# Mutating a minibinder against a bacterial general stress protein

The target was a bacterial general stress protein containing an FMN-binding split barrel domain.

Target sequence: MANVKDKTRDYLDTVKTVSVATCMDNKPSCRIMEIQKVEDDLKIWFVSHKSSPKVEHVNINSNACIVSFNSETSRDIRLFGKLEAFEDMETKKCIWKDELASYFQGGINDPELIVLKFSPERIEFRDMKSGGILPEVECL

Starting binder sequence: MEDDYRTYRLEFSSKGNSVTLTIELPKDLSYEEAEEQLFIHAEAIGKLLTSEELKGLFSRKGFSYRIIEEN

The two are predicted to dock like this:
């Protein structure tokens, strides 16, 4: 029997992007971001341009939410946790892929390259086609 | 492709309080799919708020929205 973490990981394996929400001064905003890596404990890694507004949000308030809803299967995931920014080369080396050069012309040394790590504290999985509207929940 | 997404601005208002929320969704969604996505996102994102009064606006399941001209 798959637990919430396994169901969530399986869901994440089917998508390339998720919605990432941040909040500053009780003013939330959301944007689509491409997943670079998902760890077994559901830490999720992204890259961003340093000048992006979402980086400013994270520096002020690290609370974040990841949302994805598949309208074909009527399944969703919601992850709540912390989103943190890293600029050190060791972290960049762990996440860098050559495909990212199309977004960062300076490569791994591009001054606009910043790495974002989402660390989940609560995960929720819901399958609305099975008749339930209540999510399956796991706190981490 | 950067032109694959549409930006929505949602507004939740009651008795002089308001919250706005900006959400990006794929452009290829039907009207019904887009509204379902907006509801799902709003429900989850409302939990990021720290003000219980503002959180209550999201629990009403009511918002207006408009598309922001950008892509």
């Amino acid at each position: 029997m798959a637990n919430v973490k396994d169901k969530t990981r399986d869901y994440l394996d089917t998508v390339k992007t998720v919605s990432v929400a941040t909040c500053m001064d009780n003013k939330p905003s959301c944007r689509i971001m491409e997943i670079q890596k998902v760890e077994d404990d559901l830490k999720i890694w992204f890259v961003s341009h340093k000048s992006s507004p979402k980086v400013e949000h994270v520096n002020i308030n690290s609370n974040a939410c990841i949302v994805s809803f598949n309208s074909e299967t009527s399944r969703d995931i919601r992850l709540f946790g912390k989103l943190e920014a890293f600029e050190d080369m060791e972290t960049k080396k762990c996440i860098w892929k050559d495909e990212l050069a199309s977004y960062f012309q300076g490569g791994i040394n591009d001054p606009e390259l910043i790495v974002l790590k989402f660390s989940p504290e609560r995960i929720e999985f819901r399958d609305m086609k099975s008749g339930g509207i209540l999510p399956e929940v796991e706190c981490l | 492709m950067e032109d694959d997404y549409r930006t929505y601005r949602l507004e939740f208002s009651s008795k002089g309080n308001s919250v706005t929320l900006t959400i990006e969704l794929p452009k290829d969604l039907s009207y019904e799919e887009a509204e379902e996505q907006l509801f799902i996102h709003a429900e989850a994102i409302g939990k990021l708020l720290t003000s219980e009064e503002l959180k209550g606006l999201f629990s009403r399941k009511g918002f207006s929205y408009r598309i922001i001209e950008e892509n």

Every structure and outcome here reflects how a structure prediction model saw the interface, and none was measured in a laboratory.

1. The I45M variant was a better predicted binder than the starting design. In the binder's first helix, I45 had rested against target A21, P28 and C30. Methionine kept these contacts and also reached S29, perhaps because its flexible, unbranched side chain followed the surface more closely. The binder's second strand also adjusted: T22 gained a backbone hydrogen bond to target P28 and contact with S29, and P26 met target I32, while V19 lost contact with P28 and E24 stopped packing against I32. This variant became the parent sequence.

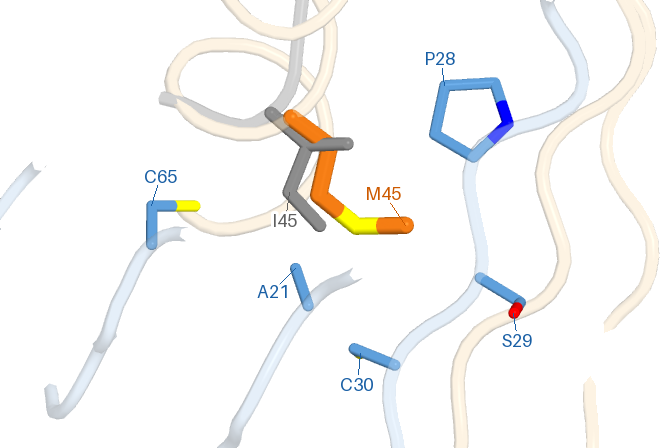
I45M beside target A21, P28, S29, C30 and C65, with the old side chain in gray, the new one in orange and target residues in blue. These views use one predicted model apiece and draw its polar contacts as dashes; the text follows the consensus of the predictions, so the two can differ.

2. With L21K, predicted affinity decreased sharply. L21, on the binder's second strand, had lain against the ring of target P28, but with lysine the model could not place the binder reliably. A charged side chain was probably a poor substitute in this nonpolar contact.

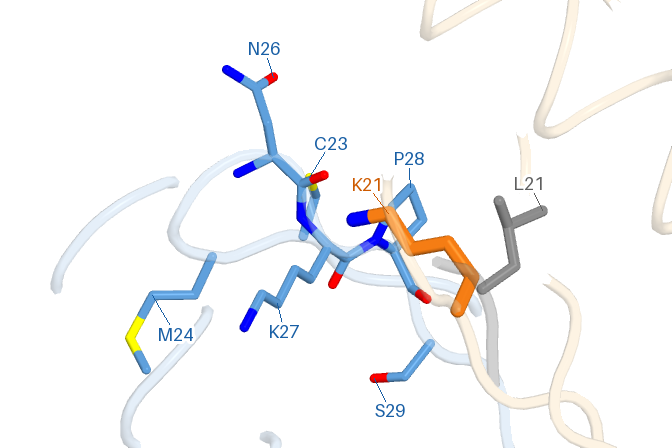
L21K, superimposed on the parent's pose, near target C23, N26, K27, P28 and S29.

3. The L49Q variant ranked far worse than the parent sequence. L49, in the loop after the binder's first helix, had covered target N26 and P28. Glutamine left the binding arrangement uncertain. It is close to leucine in size but ends in a polar amide, which suggested that this spot needed hydrophobic character.

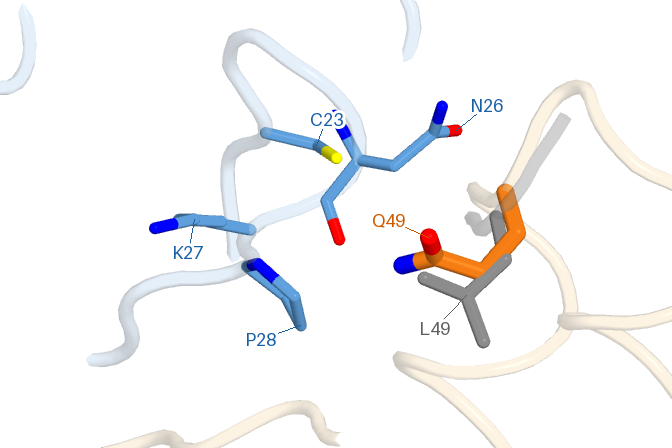
L49Q with target C23, N26, K27 and P28.

4. Y5F left predicted affinity essentially unchanged. Tyrosine and phenylalanine both leaned against target I32 from the binder's first strand, so the tyrosine hydroxyl appeared to contribute little. The parent sequence kept Y5.

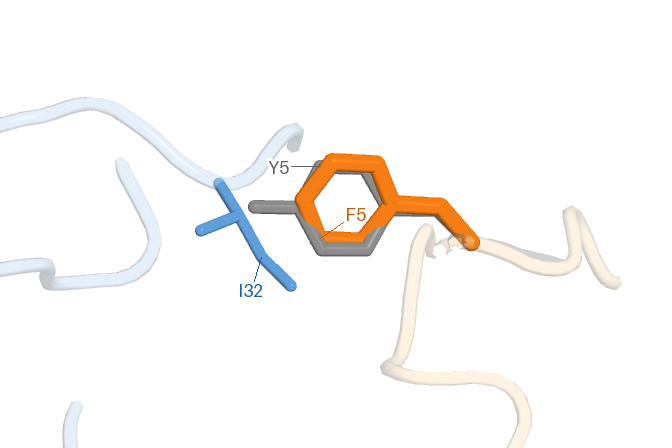
Y5F next to target I32.

5. The E36D variant ranked about level with the parent sequence. E36, in the binder's first helix, had lain against target F69, whereas the shorter aspartate only grazed the ring. That contact seemed to be a minor one, and the mutation was not carried forward.

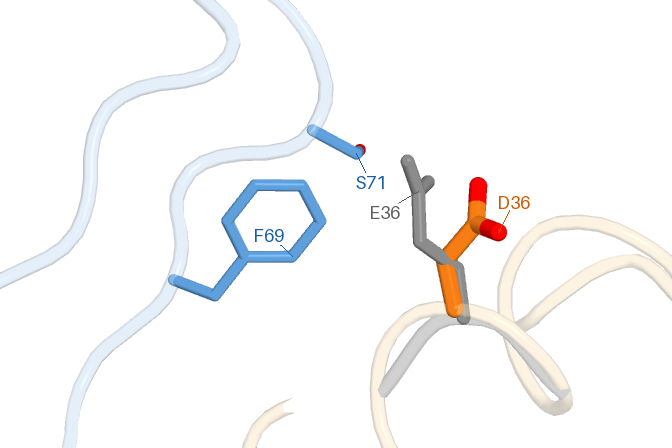
E36D near target F69 and S71.

6. I23W made the binder much less likely to bind, by the model. I23 had contacted target C30 from the second strand, beside binder residues that formed backbone hydrogen bonds to the target. No dependable complex emerged with tryptophan, whose large double ring may have been too bulky for the space beside the paired strands.

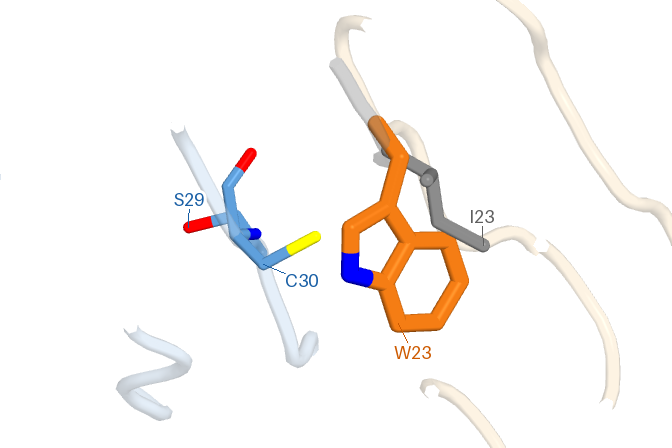
I23W, overlaid on the parent's pose, with target S29 and C30.

7. The Q37D variant was inferior by the score. From the binder's first helix, Q37 had both touched target F69 and hydrogen-bonded to its backbone. Aspartate kept the touch but lost the bond, plausibly because it is shorter and lacks glutamine's amide donor. Binder E24 also lost its backbone hydrogen bond to target C30, and binder E43 its salt bridge to target R126. A new hydrogen bond and packing between binder E33 and target S71 apparently did not compensate.

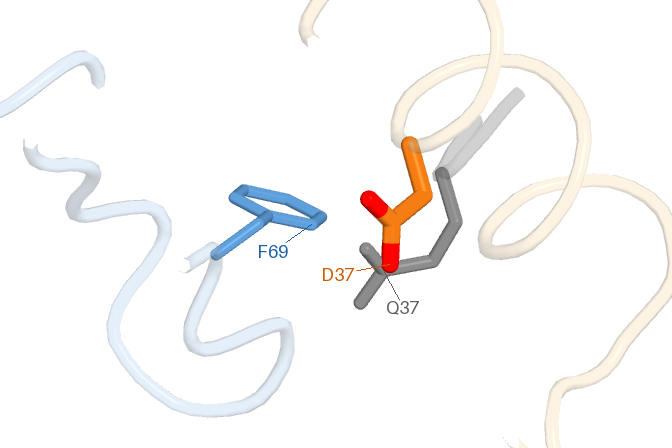
Q37D alongside target F69.

8. P26K gave neither a better nor a poorer predicted binder. Proline, at the end of the binder's second strand, had sat against target I32, which lysine only brushed. The salt bridge from binder E43 to target R126 disappeared too, so neither interaction looked essential. The parent sequence stayed as it was.

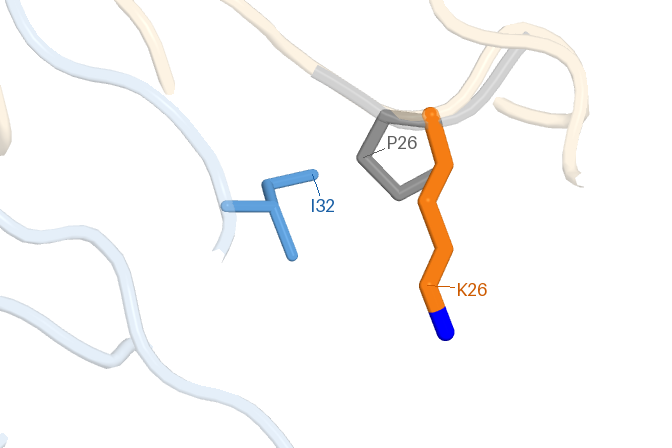
P26K next to target I32.

9. Predicted affinity decreased steeply with L25R. L25, on the binder's second strand, had made only glancing contact with target I32, yet the arginine variant had no reliable placement on the target. So slight a contact did not explain the result. Leucine may instead have supported the binder's own hydrophobic core, where a charge would be costly.

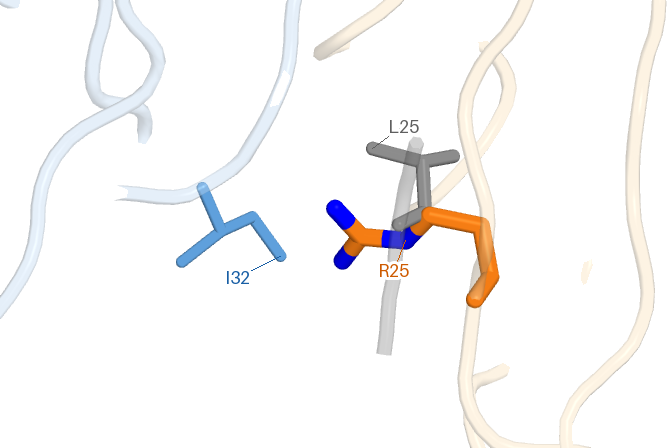
L25R, superimposed on the parent's pose, near target I32.

10. The L54F variant was a much poorer predicted binder. L54 had reached from the binder's second helix to N26, in a target loop. With phenylalanine, the model did not settle on a convincing complex. Both side chains are hydrophobic, so the larger, flatter ring was the likely problem.

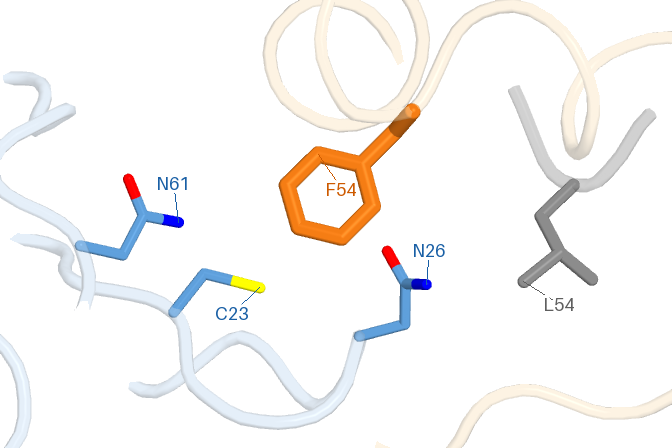
L54F, overlaid on the parent's pose, with target C23, N26 and N61.

11. With I40V, the binder was about as likely to bind as before, by the model. I40, in the binder's first helix, had contacted target F69. Valine preserved this contact and also met target D76. Either branched hydrophobic residue seemed adequate, and the parent sequence retained isoleucine.

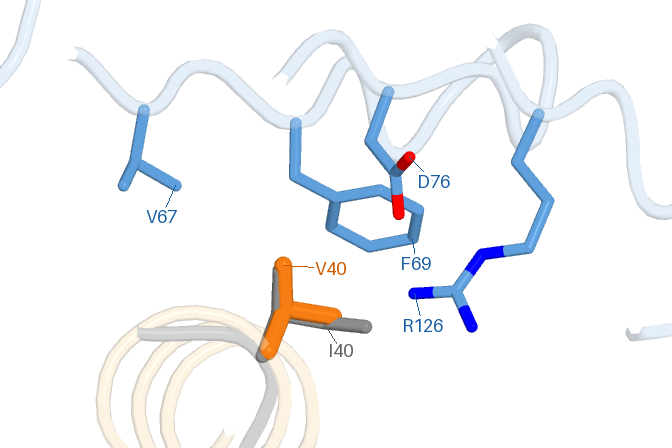
I40V among target V67, F69, D76 and R126.

12. H41F ranked far worse than the parent sequence. H41, in the binder's first helix, had hydrogen-bonded to target S19 while resting against V67. The phenylalanine variant could not be positioned with any certainty. Its ring is somewhat larger and lacks histidine's nitrogens, so it may have crowded the site while leaving the serine hydroxyl without a partner.

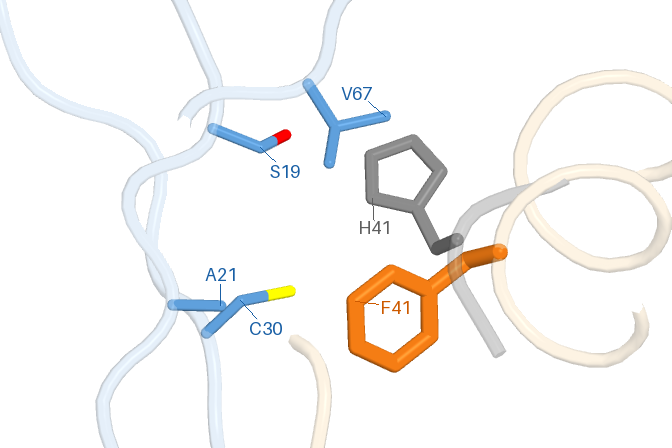
H41F, superimposed on the parent's pose, with target S19, A21, C30 and V67.

13. The S51D variant was equivalent to the parent sequence by the score. In the loop between the binder's helices, serine and aspartate both just skimmed target N26. This peripheral position appeared to tolerate a negative charge without benefiting from it, and the mutation was not kept.

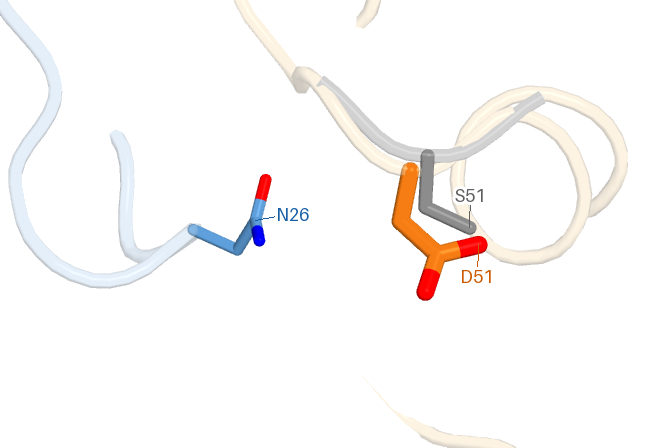
S51D near target N26.

14. M45N caused a large decrease in predicted affinity. Binder M45 had spanned target A21, P28, S29 and C30, whereas asparagine yielded no trustworthy binding arrangement. Since isoleucine and methionine had both supported a complex, this largely nonpolar patch probably needed a hydrophobic side chain with more reach than a short amide.

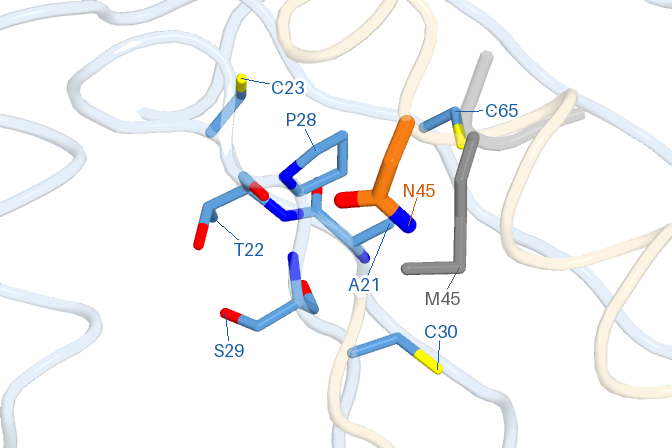
M45N, overlaid on the parent's pose, near target A21, P28, S29, C30 and C65.

15. The H41V variant was a poorer predicted binder than the parent sequence. Valine kept the contact with target V67 and added C30, but could not replace histidine's hydrogen bond to S19. The bond from binder Q37 to the backbone of target F69 vanished as well, as did the salt bridge from binder E43 to target R126. Valine cost less than phenylalanine had, perhaps because it fitted more easily, but both results pointed to the value of a hydrogen bond here.

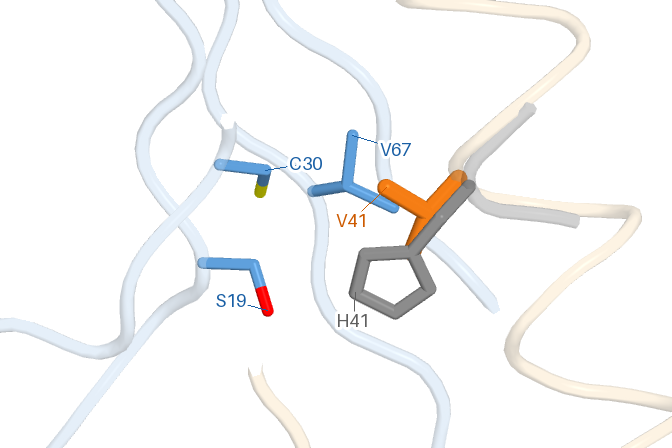
H41V with target S19, C30 and V67.

16. With F12I, predicted affinity increased. Neither phenylalanine nor isoleucine made sustained contact with the target from this position on the binder's first strand, so the contacts offered no explanation. Isoleucine generally suits β-strands and may have improved the binder's internal packing. This variant, which also carried I45M, became the parent sequence.

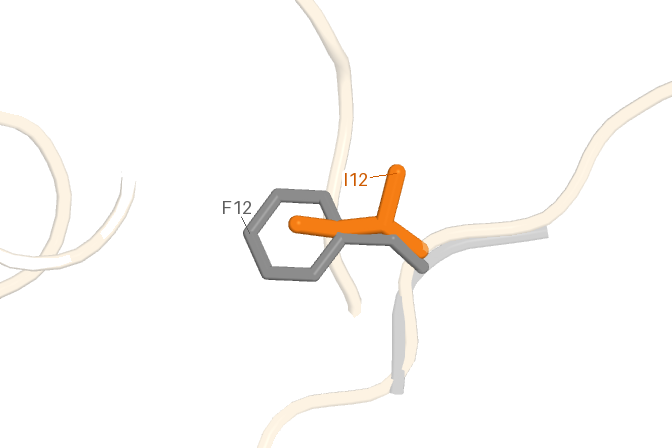
F12I in the binder, with no target residue close enough to be drawn.

17. The L49A variant was far inferior to the new parent sequence by the score. Leucine had lain against target N26 and P28, but alanine only grazed C23 and N26, and binder L54 lost its contact with N26 too. Binder K47 moved away from the like charge of target R122, with no evident rescue. Taken with L49Q, this suggested that the position needed bulk as well as hydrophobicity.

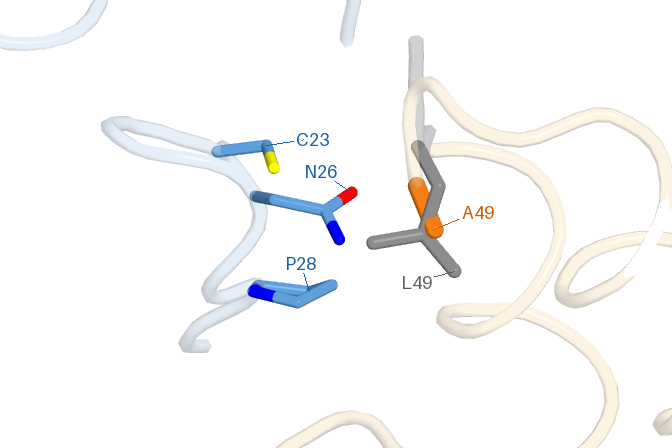
L49A near target C23, N26 and P28.

18. I23F left the binder far less likely to bind, by the model. Phenylalanine still touched target C30, as isoleucine had. The salt bridge from binder E43 to target R126 was lost, but that had happened without penalty in P26K, so the contacts did not account for the drop. Together with I23W, the result hinted that aromatic rings fitted poorly at this strand position.

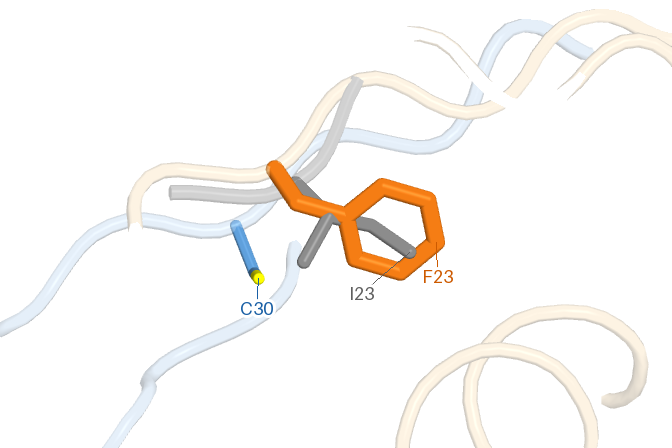
I23F beside target C30.

19. The L49W variant ranked worse than the parent sequence. Tryptophan preserved leucine's contact with target P28 but not with N26, and binder L54 again lost touch with N26. The penalty was smaller than with glutamine or alanine. A large hydrophobic residue could apparently do part of leucine's job, though its shape suited the target loop less well.

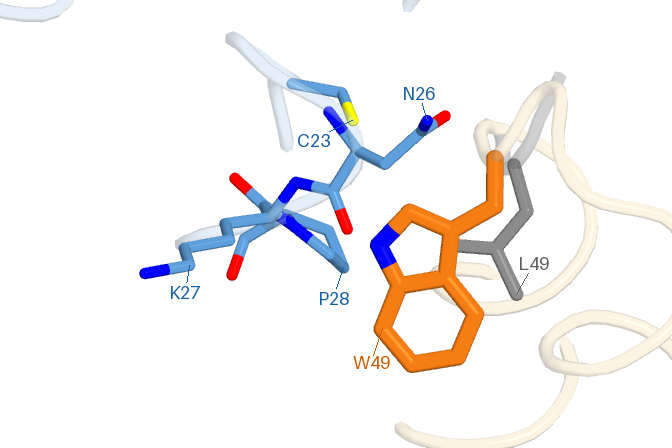
L49W with target C23, N26, K27 and P28.

The best design overall was F12I/I45M. It ranked far better than the starting design, and its interface was predicted with confidence.

Final binder sequence: MEDDYRTYRLEISSKGNSVTLTIELPKDLSYEEAEEQLFIHAEAMGKLLTSEELKGLFSRKGFSYRIIEEN

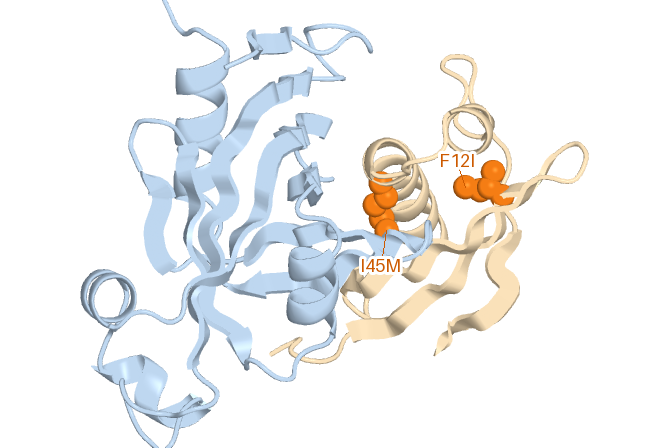
The final complex, with the target in pale blue, the binder in pale orange and the side chains changed by F12I/I45M as orange spheres.

The predictions favored a binder that paired a strand with the target and covered the adjoining surface with well-fitted hydrophobic side chains. Binder T22 and E24 made the backbone hydrogen bonds, to target P28 and C30. Around them, the model preferred leucine at binder position 21 against target P28, isoleucine at 23 against C30, and methionine at 45 across P28, S29 and C30. Leucine was also favored at 49 and 54, by the target's N26 loop. Binder L48, which covered target A21 to C23 and N63 to C65, and binder T50, which hydrogen-bonded to N26, were never mutated.

Among polar contacts, the predictions favored binder H41 bonding to target S19 and binder Q37 bonding to the backbone of target F69. Binder E43 formed salt bridges with target R78 and R126, and binder K47 with target E124, although neither position was tested directly and the R126 bridge appeared dispensable. Binder positions 5, 26, 36, 40 and 51 each tolerated the one substitution tried. With little or no target contact, isoleucine at 12 and leucine at 25 were still preferred, possibly for the binder's own fold.

The changes to avoid, by these predictions, were charged or polar residues at binder positions 21, 25, 45 and 49, aromatic rings at 23, 41, 49 and 54, a very small side chain at 49, and replacements that gave up the hydrogen bonds at 37 or 41.